Substitutions in a nanobody against a bacterial hexapeptide transferase

Target, a bacterial transferase hexapeptide (six repeat-containing protein): MHLSTGPEGRLVLGERVFLNSGVVVSAQRSIEIGDDCKIGDMTALYDSNFHQIEEGAEVGVAPVRLGRNVWLGRGVVVLPGVTIGDHSVVGAGSVVTAAIPPGVLAAGNPARVLRPLRCSEAFRRR

Starting nanobody, numbered sequentially along the chain: QVQLVESGGGLVQAGGSLRLSCAASGFTVRNYDMYWYRQAPGKEREWVAAITRGSGETEYADSVKGRFTISRDNAKNTVYLQMNSLKPEDTAVYYCYVAVGREYWGQGTQVTVSA

Modelled complex:
């Protein structure tokens, strides 16, 4: 796994966070990962696009935040500005371009909510 | 500052209809995915419906598919939940939700469906 920050970047990991093989977390501004998250192998979290998308545009930079007990499947890509709510699961291979609300299963490219999950506030994934 | 204010709840007989409103301020609803949740007595808050930013694609929990419709009016910066064919099990406090940097919830509006 590769954890990195830019000169002004902030990376905060909660307690009992599991980062599998090949995970990349690159914080140019701010990435926060809440307690009890499980991040599947080869998943990438970026809070910066690093480059202008077109002439006259600024480089997109916006914080990324994962709540508590979030499970990201293998090969997920989380884009700048995304918040993922508590207890949610993102299916393998998904591209998360917008916020995922709490307590849901989401998947796809771009990821969409598929269904609610049965999660009490105390539930933690093994 | 971001605010969400739900309204339109009330008491209705089974089989009836209600339309909930979520008036938003501090952000433009068209630019963000918007969601309805509900919480029945003694239960956890659960997702009900979603409308995506931009194109406005919608998704629903299986328990409400075909009966509930989420929509938005960008000019009024408001999201709606049309609830038809209401059942006693739809009784809950209904919440509007958005993430704009961080999570925001409205105060909720009570819906009570009598047998």
């Amino acid at each position: 796994m590769h954890l990195s920050t830019g000169p002004e970047g902030r990376l905060v990991l909660g307690e009992r966070v599991f980062l599998n093989s090949g995970v990349v977390v690159s914080a140019q501004r701010s990435i926060e990962i809440g307690d009890d998250c499980k991040i599947g192998d080869m998943t990438a979290l970026y809070d910066s696009n690093f480059h202008q998308i077109e002439e006259g545009a600024e480089v997109g930079v916006a914080p990324v935040r994962l709540g508590r007990n979030v499970w990201l499947g293998r090969g997920v890509v989380v884009l700048p500005g995304v918040t993922i709510g508590d207890h949610s699961v993102v299916g393998a291979g998904s591209v998360v371009t917008a916020a995922i609300p709490p307590g849901v299963l989401a998947a796809g490219n771009p990821a969409r909510v598929l269904r609610p999950l049965r999660c009490s506030e105390a539930f933690r994934r093994r | 500052q971001v605010q969400l204010v739900e309204s339109g709840g009330g008491l209705v007989q089974a089989g009836g209809s209600l339309r909930l409103s979520c008036a938003a301020s501090g952000f433009t609803v068209r630019n963000y995915d918007m969601y309805w949740y509900r919480q029945a007595p003694g239960k956890e808050r659960e997702w009900v419906a979603a409308i995506t930013r931009g194109s406005g694609e919608t998704e629903y929990a299986d328990s409400v598919k075909g009966r509930f419709t989420i929509s938005r009016d960008n000019a009024k910066n408001t999201v709606y939940l049309q609830m038809n064919s209401l059942k006693p099990e739809d009784t809950a406090v209904y919440y509007c939700y958005v993430a704009v940097g961080r999570e925001y919830w409205g105060q909720g509006t009570q819906v009570t469906v009598s047998a």

Nothing here was measured; every structure and outcome is a computed prediction.

1. The first mutant combined T52V and R53H in CDR2. Thr52 had rested against target Arg112, and Arg53 had hydrogen-bonded to the backbone of target Thr97. Predicted affinity rose above that of the starting nanobody, making this mutant the current lead. Val52 kept the packing on Arg112, while His53 only grazed target Ala98. Valine may suit the aliphatic stem of the arginine better than threonine, but neither substitution was tested alone.

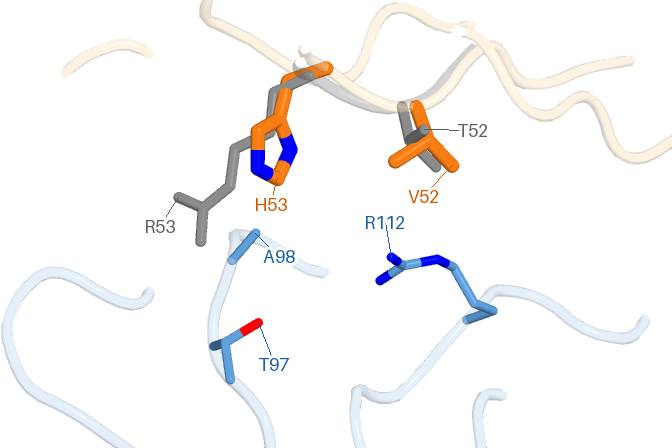
T52V and R53H near target Thr97, Ala98 and Arg112, with old side chains gray, new ones orange and target residues blue. These views use one predicted model apiece and draw its polar contacts as dashes; the text counts only contacts that most of the models share.

2. Next came Y35H in CDR1, H53R in CDR2 and Y97L in CDR3. Tyr35 had hydrogen-bonded to the backbone of target Ala99 and packed on Pro101 and Val113. His53 had skimmed target Ala98, and Tyr97 had covered target Pro101 and Pro102. Modelled recognition of the target was better, and all three were carried forward. His35 and Leu97 each packed on Pro101, Arg53 regained its bond to Thr97, and binder Glu103 settled against Pro102. The smaller side chains may have fitted more comfortably around the prolines, though the restored arginine could also account for the gain.

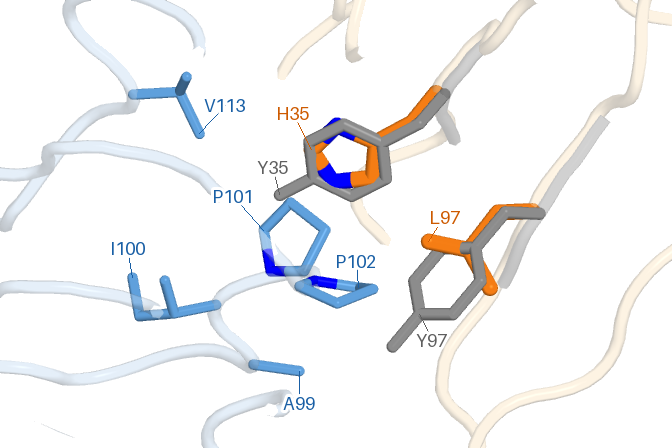
Y35H and Y97L beside target Ala99, Pro101, Pro102 and Val113.

3. E59Q replaced a CDR2 glutamate that lightly touched target Arg112 and Val113. The predicted interface became much weaker than the current lead's, and no reliable binding pose emerged. Glutamine has nearly the same shape but no charge, so attraction to Arg112 may have mattered more than the faint contact suggested.

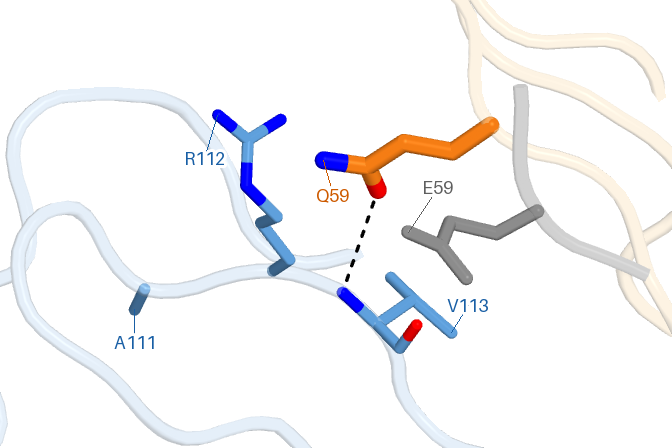
E59Q next to target Ala111, Arg112 and Val113.

4. H35R, R53Y and G101S changed all three CDRs. His35 had packed on target Pro101, Arg53 had bonded to the backbone of target Thr97, and binder Gly101 had brushed target Thr83. The binder showed a large loss in predicted affinity relative to the current lead and could not be placed with confidence. A long, charged arginine may be a poor partner for the proline ring, but any of the three could have been responsible.

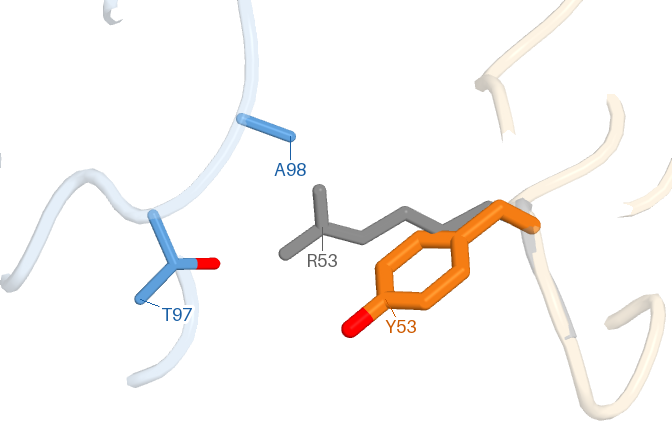
R53Y near target Thr97 and Ala98, overlaid on the earlier design's pose.

5. D33F in CDR1 was paired with E103P in CDR3. Asp33 had been at the fringe of target Ala98 and Ala99, and Glu103 had leaned on target Pro102. This mutant showed far poorer computed binding, with no trustworthy pose. Phenylalanine could have crowded the target loop, or proline, which restricts the backbone and lacks an amide hydrogen, could have distorted CDR3.

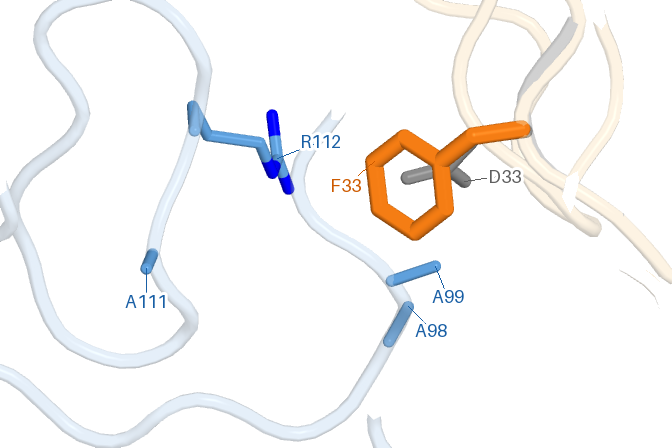
D33F near target Ala98, Ala99, Ala111 and Arg112, overlaid on the earlier design's pose.

6. L97S and G101S put two serines into CDR3, where Leu97 had packed on target Pro101 and Gly101 had just reached target Thr83. The predicted verdict was a severely impaired binder whose position on the target was uncertain. A small, polar serine would offer the proline little of leucine's hydrophobic surface, although losing the glycine's flexibility may also have contributed.

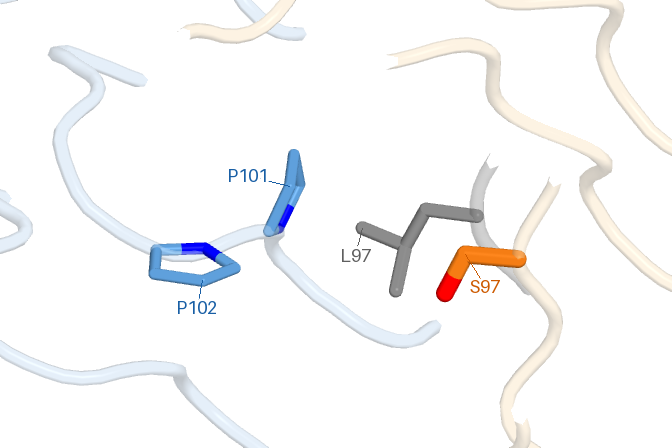
L97S facing target Pro101 and Pro102.

7. R53S, on its own, changed the CDR2 arginine that hydrogen-bonded to the backbone of target Thr97. Predicted affinity sank below the current lead's. Ser53 made no lasting contact with the target, presumably because it was too short to reach. Arginine therefore seemed useful here, though the gain in mutant 1, which had histidine, suggested that the bond was not essential.

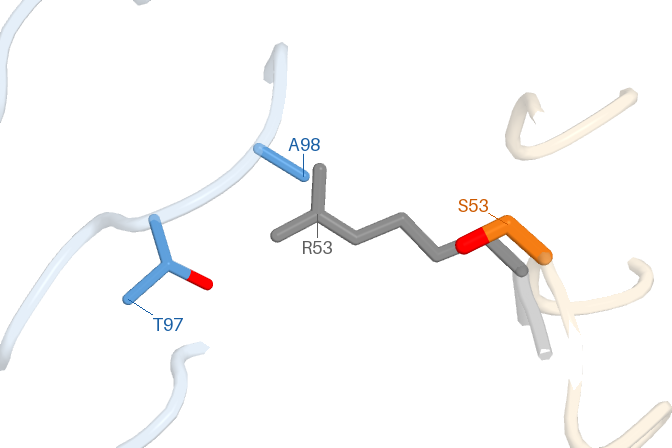
R53S near target Thr97 and Ala98.

8. A99V enlarged the binder's Ala99, a CDR3 residue in marginal contact with target Thr83 and the target's own Ala99. Modelled recognition improved, and this mutant became the current lead, retaining Val52, His35 and Leu97. Val99 packed against target Ala99. Its extra methyl groups probably closed a small gap over a nonpolar side chain without introducing a polar group that needed a partner.

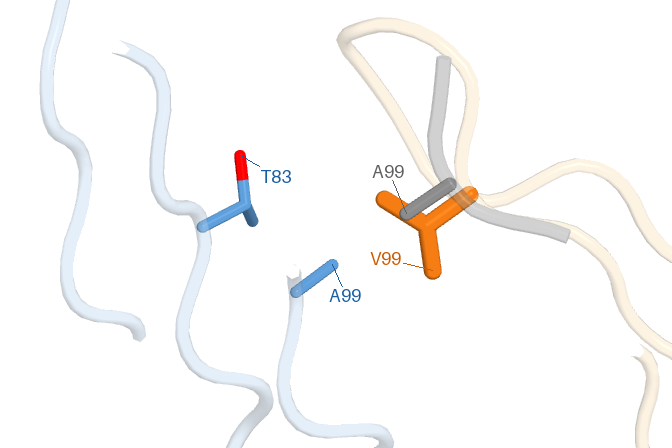
A99V beside target Thr83 and Ala99.

9. D33N and L97N introduced asparagines into CDR1 and CDR3. Asp33 had skimmed target Ala98 and Ala99, while Leu97 had sat on target Pro101. The interface was predicted to be far weaker, and no convincing pose was found. Asparagine is close to leucine in size, but a proline ring offers its amide no hydrogen bond. That mismatch was a plausible cause, as was the loss of charge at binder position 33.

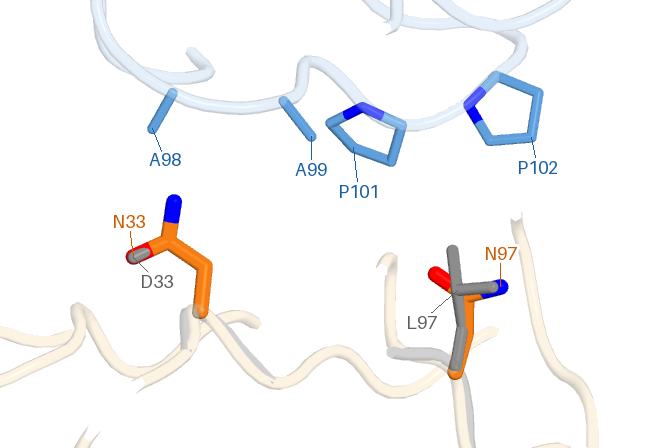
D33N and L97N near target Ala98, Ala99, Pro101 and Pro102, overlaid on the earlier design's pose.

10. This mutant carried R53Q and E59V in CDR2 and E103Y in CDR3. In the current lead, Arg53 only grazed target Thr97 and Ala98, Glu59 brushed target Val113, and Glu103 packed on target Pro102. The binder lost a great deal of predicted affinity. Gln53 had no stable contact, and Val59 still barely met Val113. Tyr103 packed on target Gly85 and Pro102 and hydrogen-bonded to the backbone of Ile84, Gly85 and Asp86. These new contacts did not explain the drop; the removal of charge, particularly at position 59, may have outweighed them.

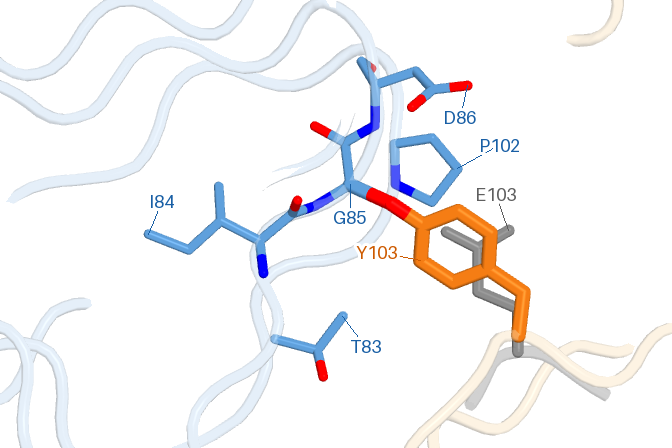
E103Y among target Thr83, Ile84, Gly85, Asp86 and Pro102.

11. H35Y in CDR1 came with S55E in CDR2. His35 had rested on target Pro101, whereas Ser55 had no consistent contact. The mutant showed much poorer predicted binding. Tyr35 packed on Pro101 and recovered its hydrogen bond to the backbone of target Ala99, but binder Leu97 lost its hold on Pro101. Glu55 stayed clear of the target. The larger ring may have displaced the leucine, although an effect of the added charge could not be excluded.

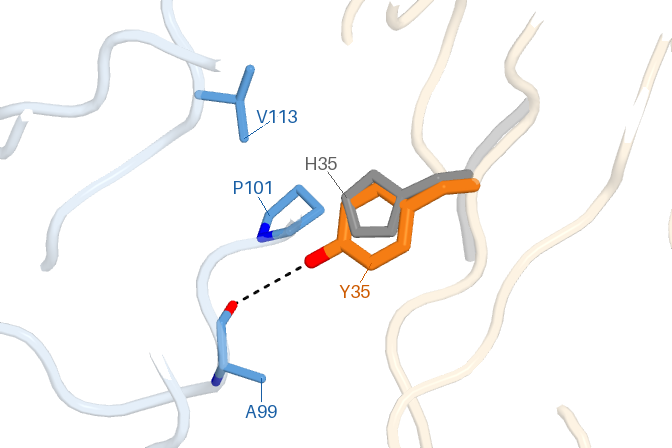
H35Y beside target Ala99, Pro101 and Val113.

12. L97R alone replaced the CDR3 leucine lying against target Pro101. The computed verdict was a badly impaired binder with no dependable pose. This isolated the effect of position 97. Arginine probably fared badly because its charged tip would have had to shed water beside the nonpolar proline rings.

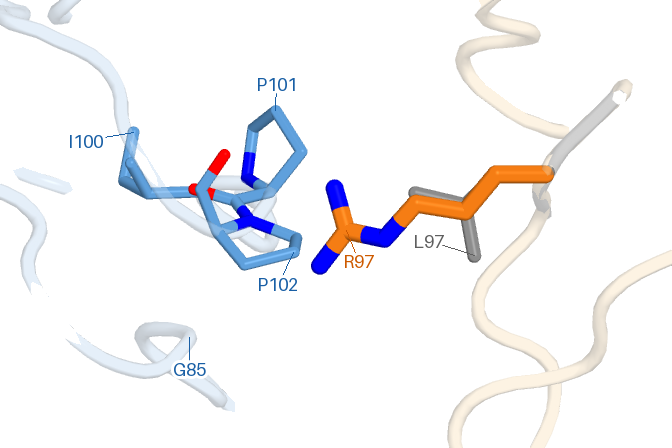
L97R near target Gly85, Ile100, Pro101 and Pro102, overlaid on the earlier design's pose.

13. H35E in CDR1 joined E57D and E59Y in CDR2. His35 had packed on target Pro101, while Glu57 and Glu59 had lightly touched target Arg112 and Val113, respectively. Predicted affinity fell far below the current lead's, and the binding mode was unresolved. The mutant put a charge against the proline while shortening one acidic side chain near Arg112 and removing another, and any of these might have hurt.

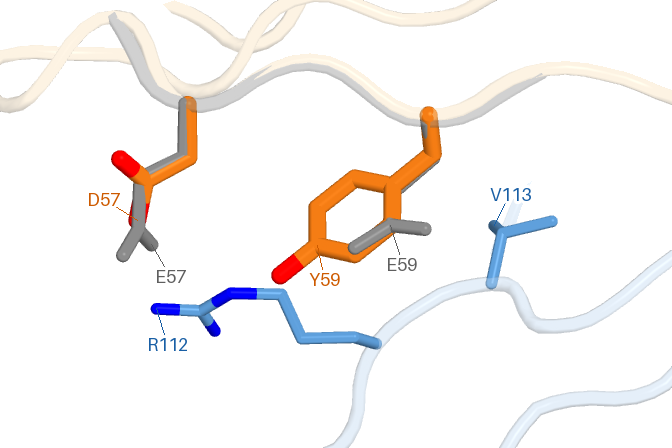
E59Y and E57D near target Arg112 and Val113, overlaid on the earlier design's pose.

14. D33T, V52I and G101Q altered one residue in each CDR. Asp33 had grazed target Ala98 and Ala99, Val52 had packed on target Arg112, and Gly101 had brushed target Thr83. Modelled recognition was much poorer. Thr33 made no persistent contact, Ile52 barely reached Arg112, and Gln101 remained at the edge of Thr83. Binder Glu59 gained a salt bridge to Arg112, but Leu97 came away from target Pro101. The salt bridge apparently could not compensate for the looser packing, which could not be traced to one substitution.

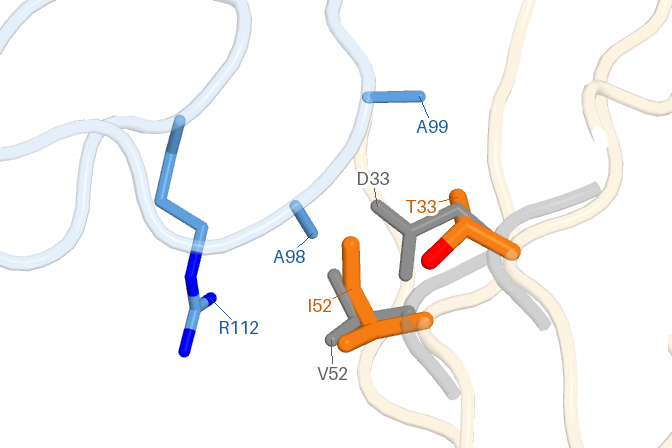
V52I and D33T near target Ala98, Ala99 and Arg112.

15. L97A trimmed the CDR3 side chain on target Pro101 to a methyl group. The predicted interface became far weaker, and no credible pose remained. Alanine is nonpolar, so this result suggested that position 97 needed enough bulk to reach the proline as well as hydrophobic character.

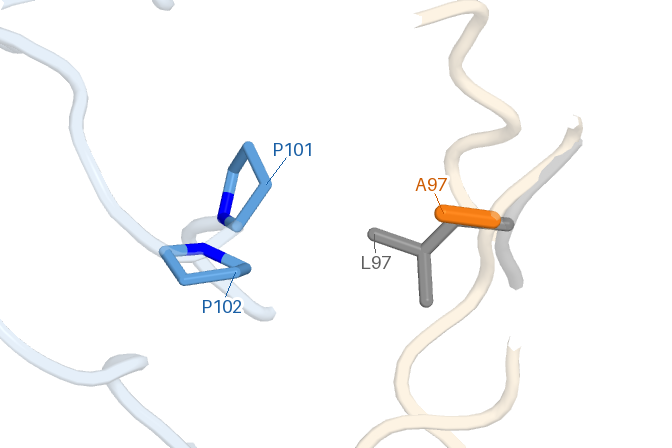
L97A opposite target Pro101 and Pro102.

16. V52E and L97Y changed the CDR2 valine on target Arg112 and the CDR3 leucine on target Pro101. The binder showed a loss in predicted affinity relative to the current lead. Glu52 formed a salt bridge with Arg112, and Tyr97 covered both Pro101 and Pro102, but binder Glu103 lost its packing on Pro102. Tyrosine may simply have taken the glutamate's place, while the exposed salt bridge may have been worth less than valine's packing. Their separate effects were unknown.

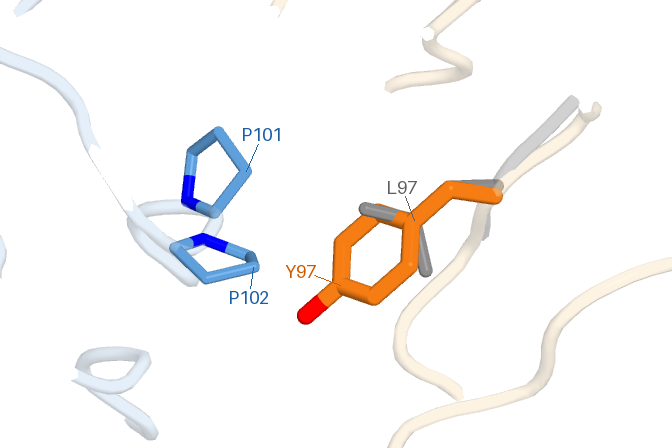
L97Y against target Pro101 and Pro102.

17. D33S in CDR1 was combined with L97R in CDR3. Asp33 had made glancing contact with target Ala98 and Ala99, and Leu97 had packed on target Pro101. The mutant showed far poorer computed binding and could not be reliably positioned. L97R had done the same alone in mutant 12, so little could be learned about Ser33 except that it offered no rescue.

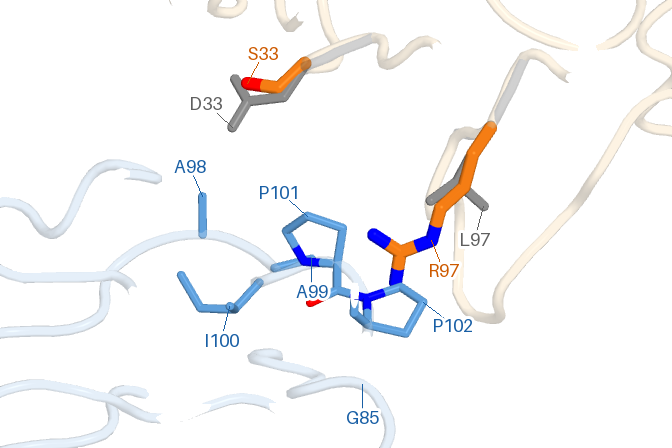
L97R and D33S near target Ala98, Ala99, Pro101 and Pro102, overlaid on the earlier design's pose.

18. E59Y by itself replaced the CDR2 glutamate that skimmed target Val113. The predicted verdict was a greatly impaired binder. The nanobody adopted a different pose, with Tyr59 packing on target Thr83, Ala99, Ile100, Pro101 and Pro102. Those contacts belonged to another binding mode and did not add to the original interface. As with E59Q, losing the negative charge near Arg112 may have undermined the original orientation.

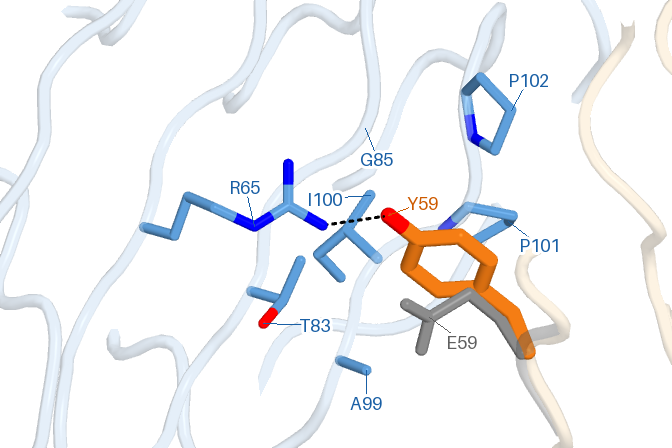
E59Y near target Thr83, Ala99, Ile100, Pro101 and Pro102, with the old binder overlaid on the new pose.

The best design overall was mutant 8, which differed from the start by Y35H, T52V, Y97L and A99V. Its predicted binding was far better than the starting nanobody's, and its interface was modelled with confidence.

Final sequence: QVQLVESGGGLVQAGGSLRLSCAASGFTVRNYDMHWYRQAPGKEREWVAAIVRGSGETEYADSVKGRFTISRDNAKNTVYLQMNSLKPEDTAVYYCLVVVGREYWGQGTQVTVSA

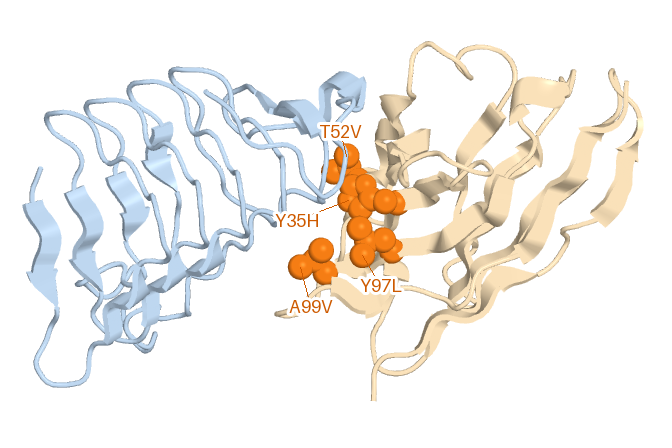
The final complex, with the target pale blue, the binder pale orange and side chains that differ from the start as orange spheres.

The predictions favored close, largely nonpolar packing around target Pro101 and Pro102. Binder His35 and Leu97 met Pro101, Glu103 and Trp105 met Pro102, and Tyr37 touched both while hydrogen-bonding to the Pro102 backbone. Position 97 wanted a sizeable hydrophobic side chain: leucine featured in the best design and tyrosine was compatible with the pose, whereas every mutant with a small, strongly polar or charged residue there lost it. Valine at binder position 99 was preferred to alanine against target Ala99.

The framework supplied much of the remaining interface, with Trp47 on target Val104, Val113, Arg115 and Pro116, Ala61 on Pro116, and Glu44 on Ser120, close to the like charge of target Glu121. No framework substitutions were tested. In CDR2, the predictions favored keeping Val52 against target Arg112, a long arginine rather than serine at 53, and glutamate at 59 despite its slight contact. Binder Asp33 and Gly101 were changed only in combinations, all unfavorable, so their own requirements remained uncertain.

On these predictions, the things to avoid were neutralizing Glu59, shrinking Leu97 or placing a charge there, and accepting a new hydrogen bond or salt bridge at the expense of packing on the two prolines.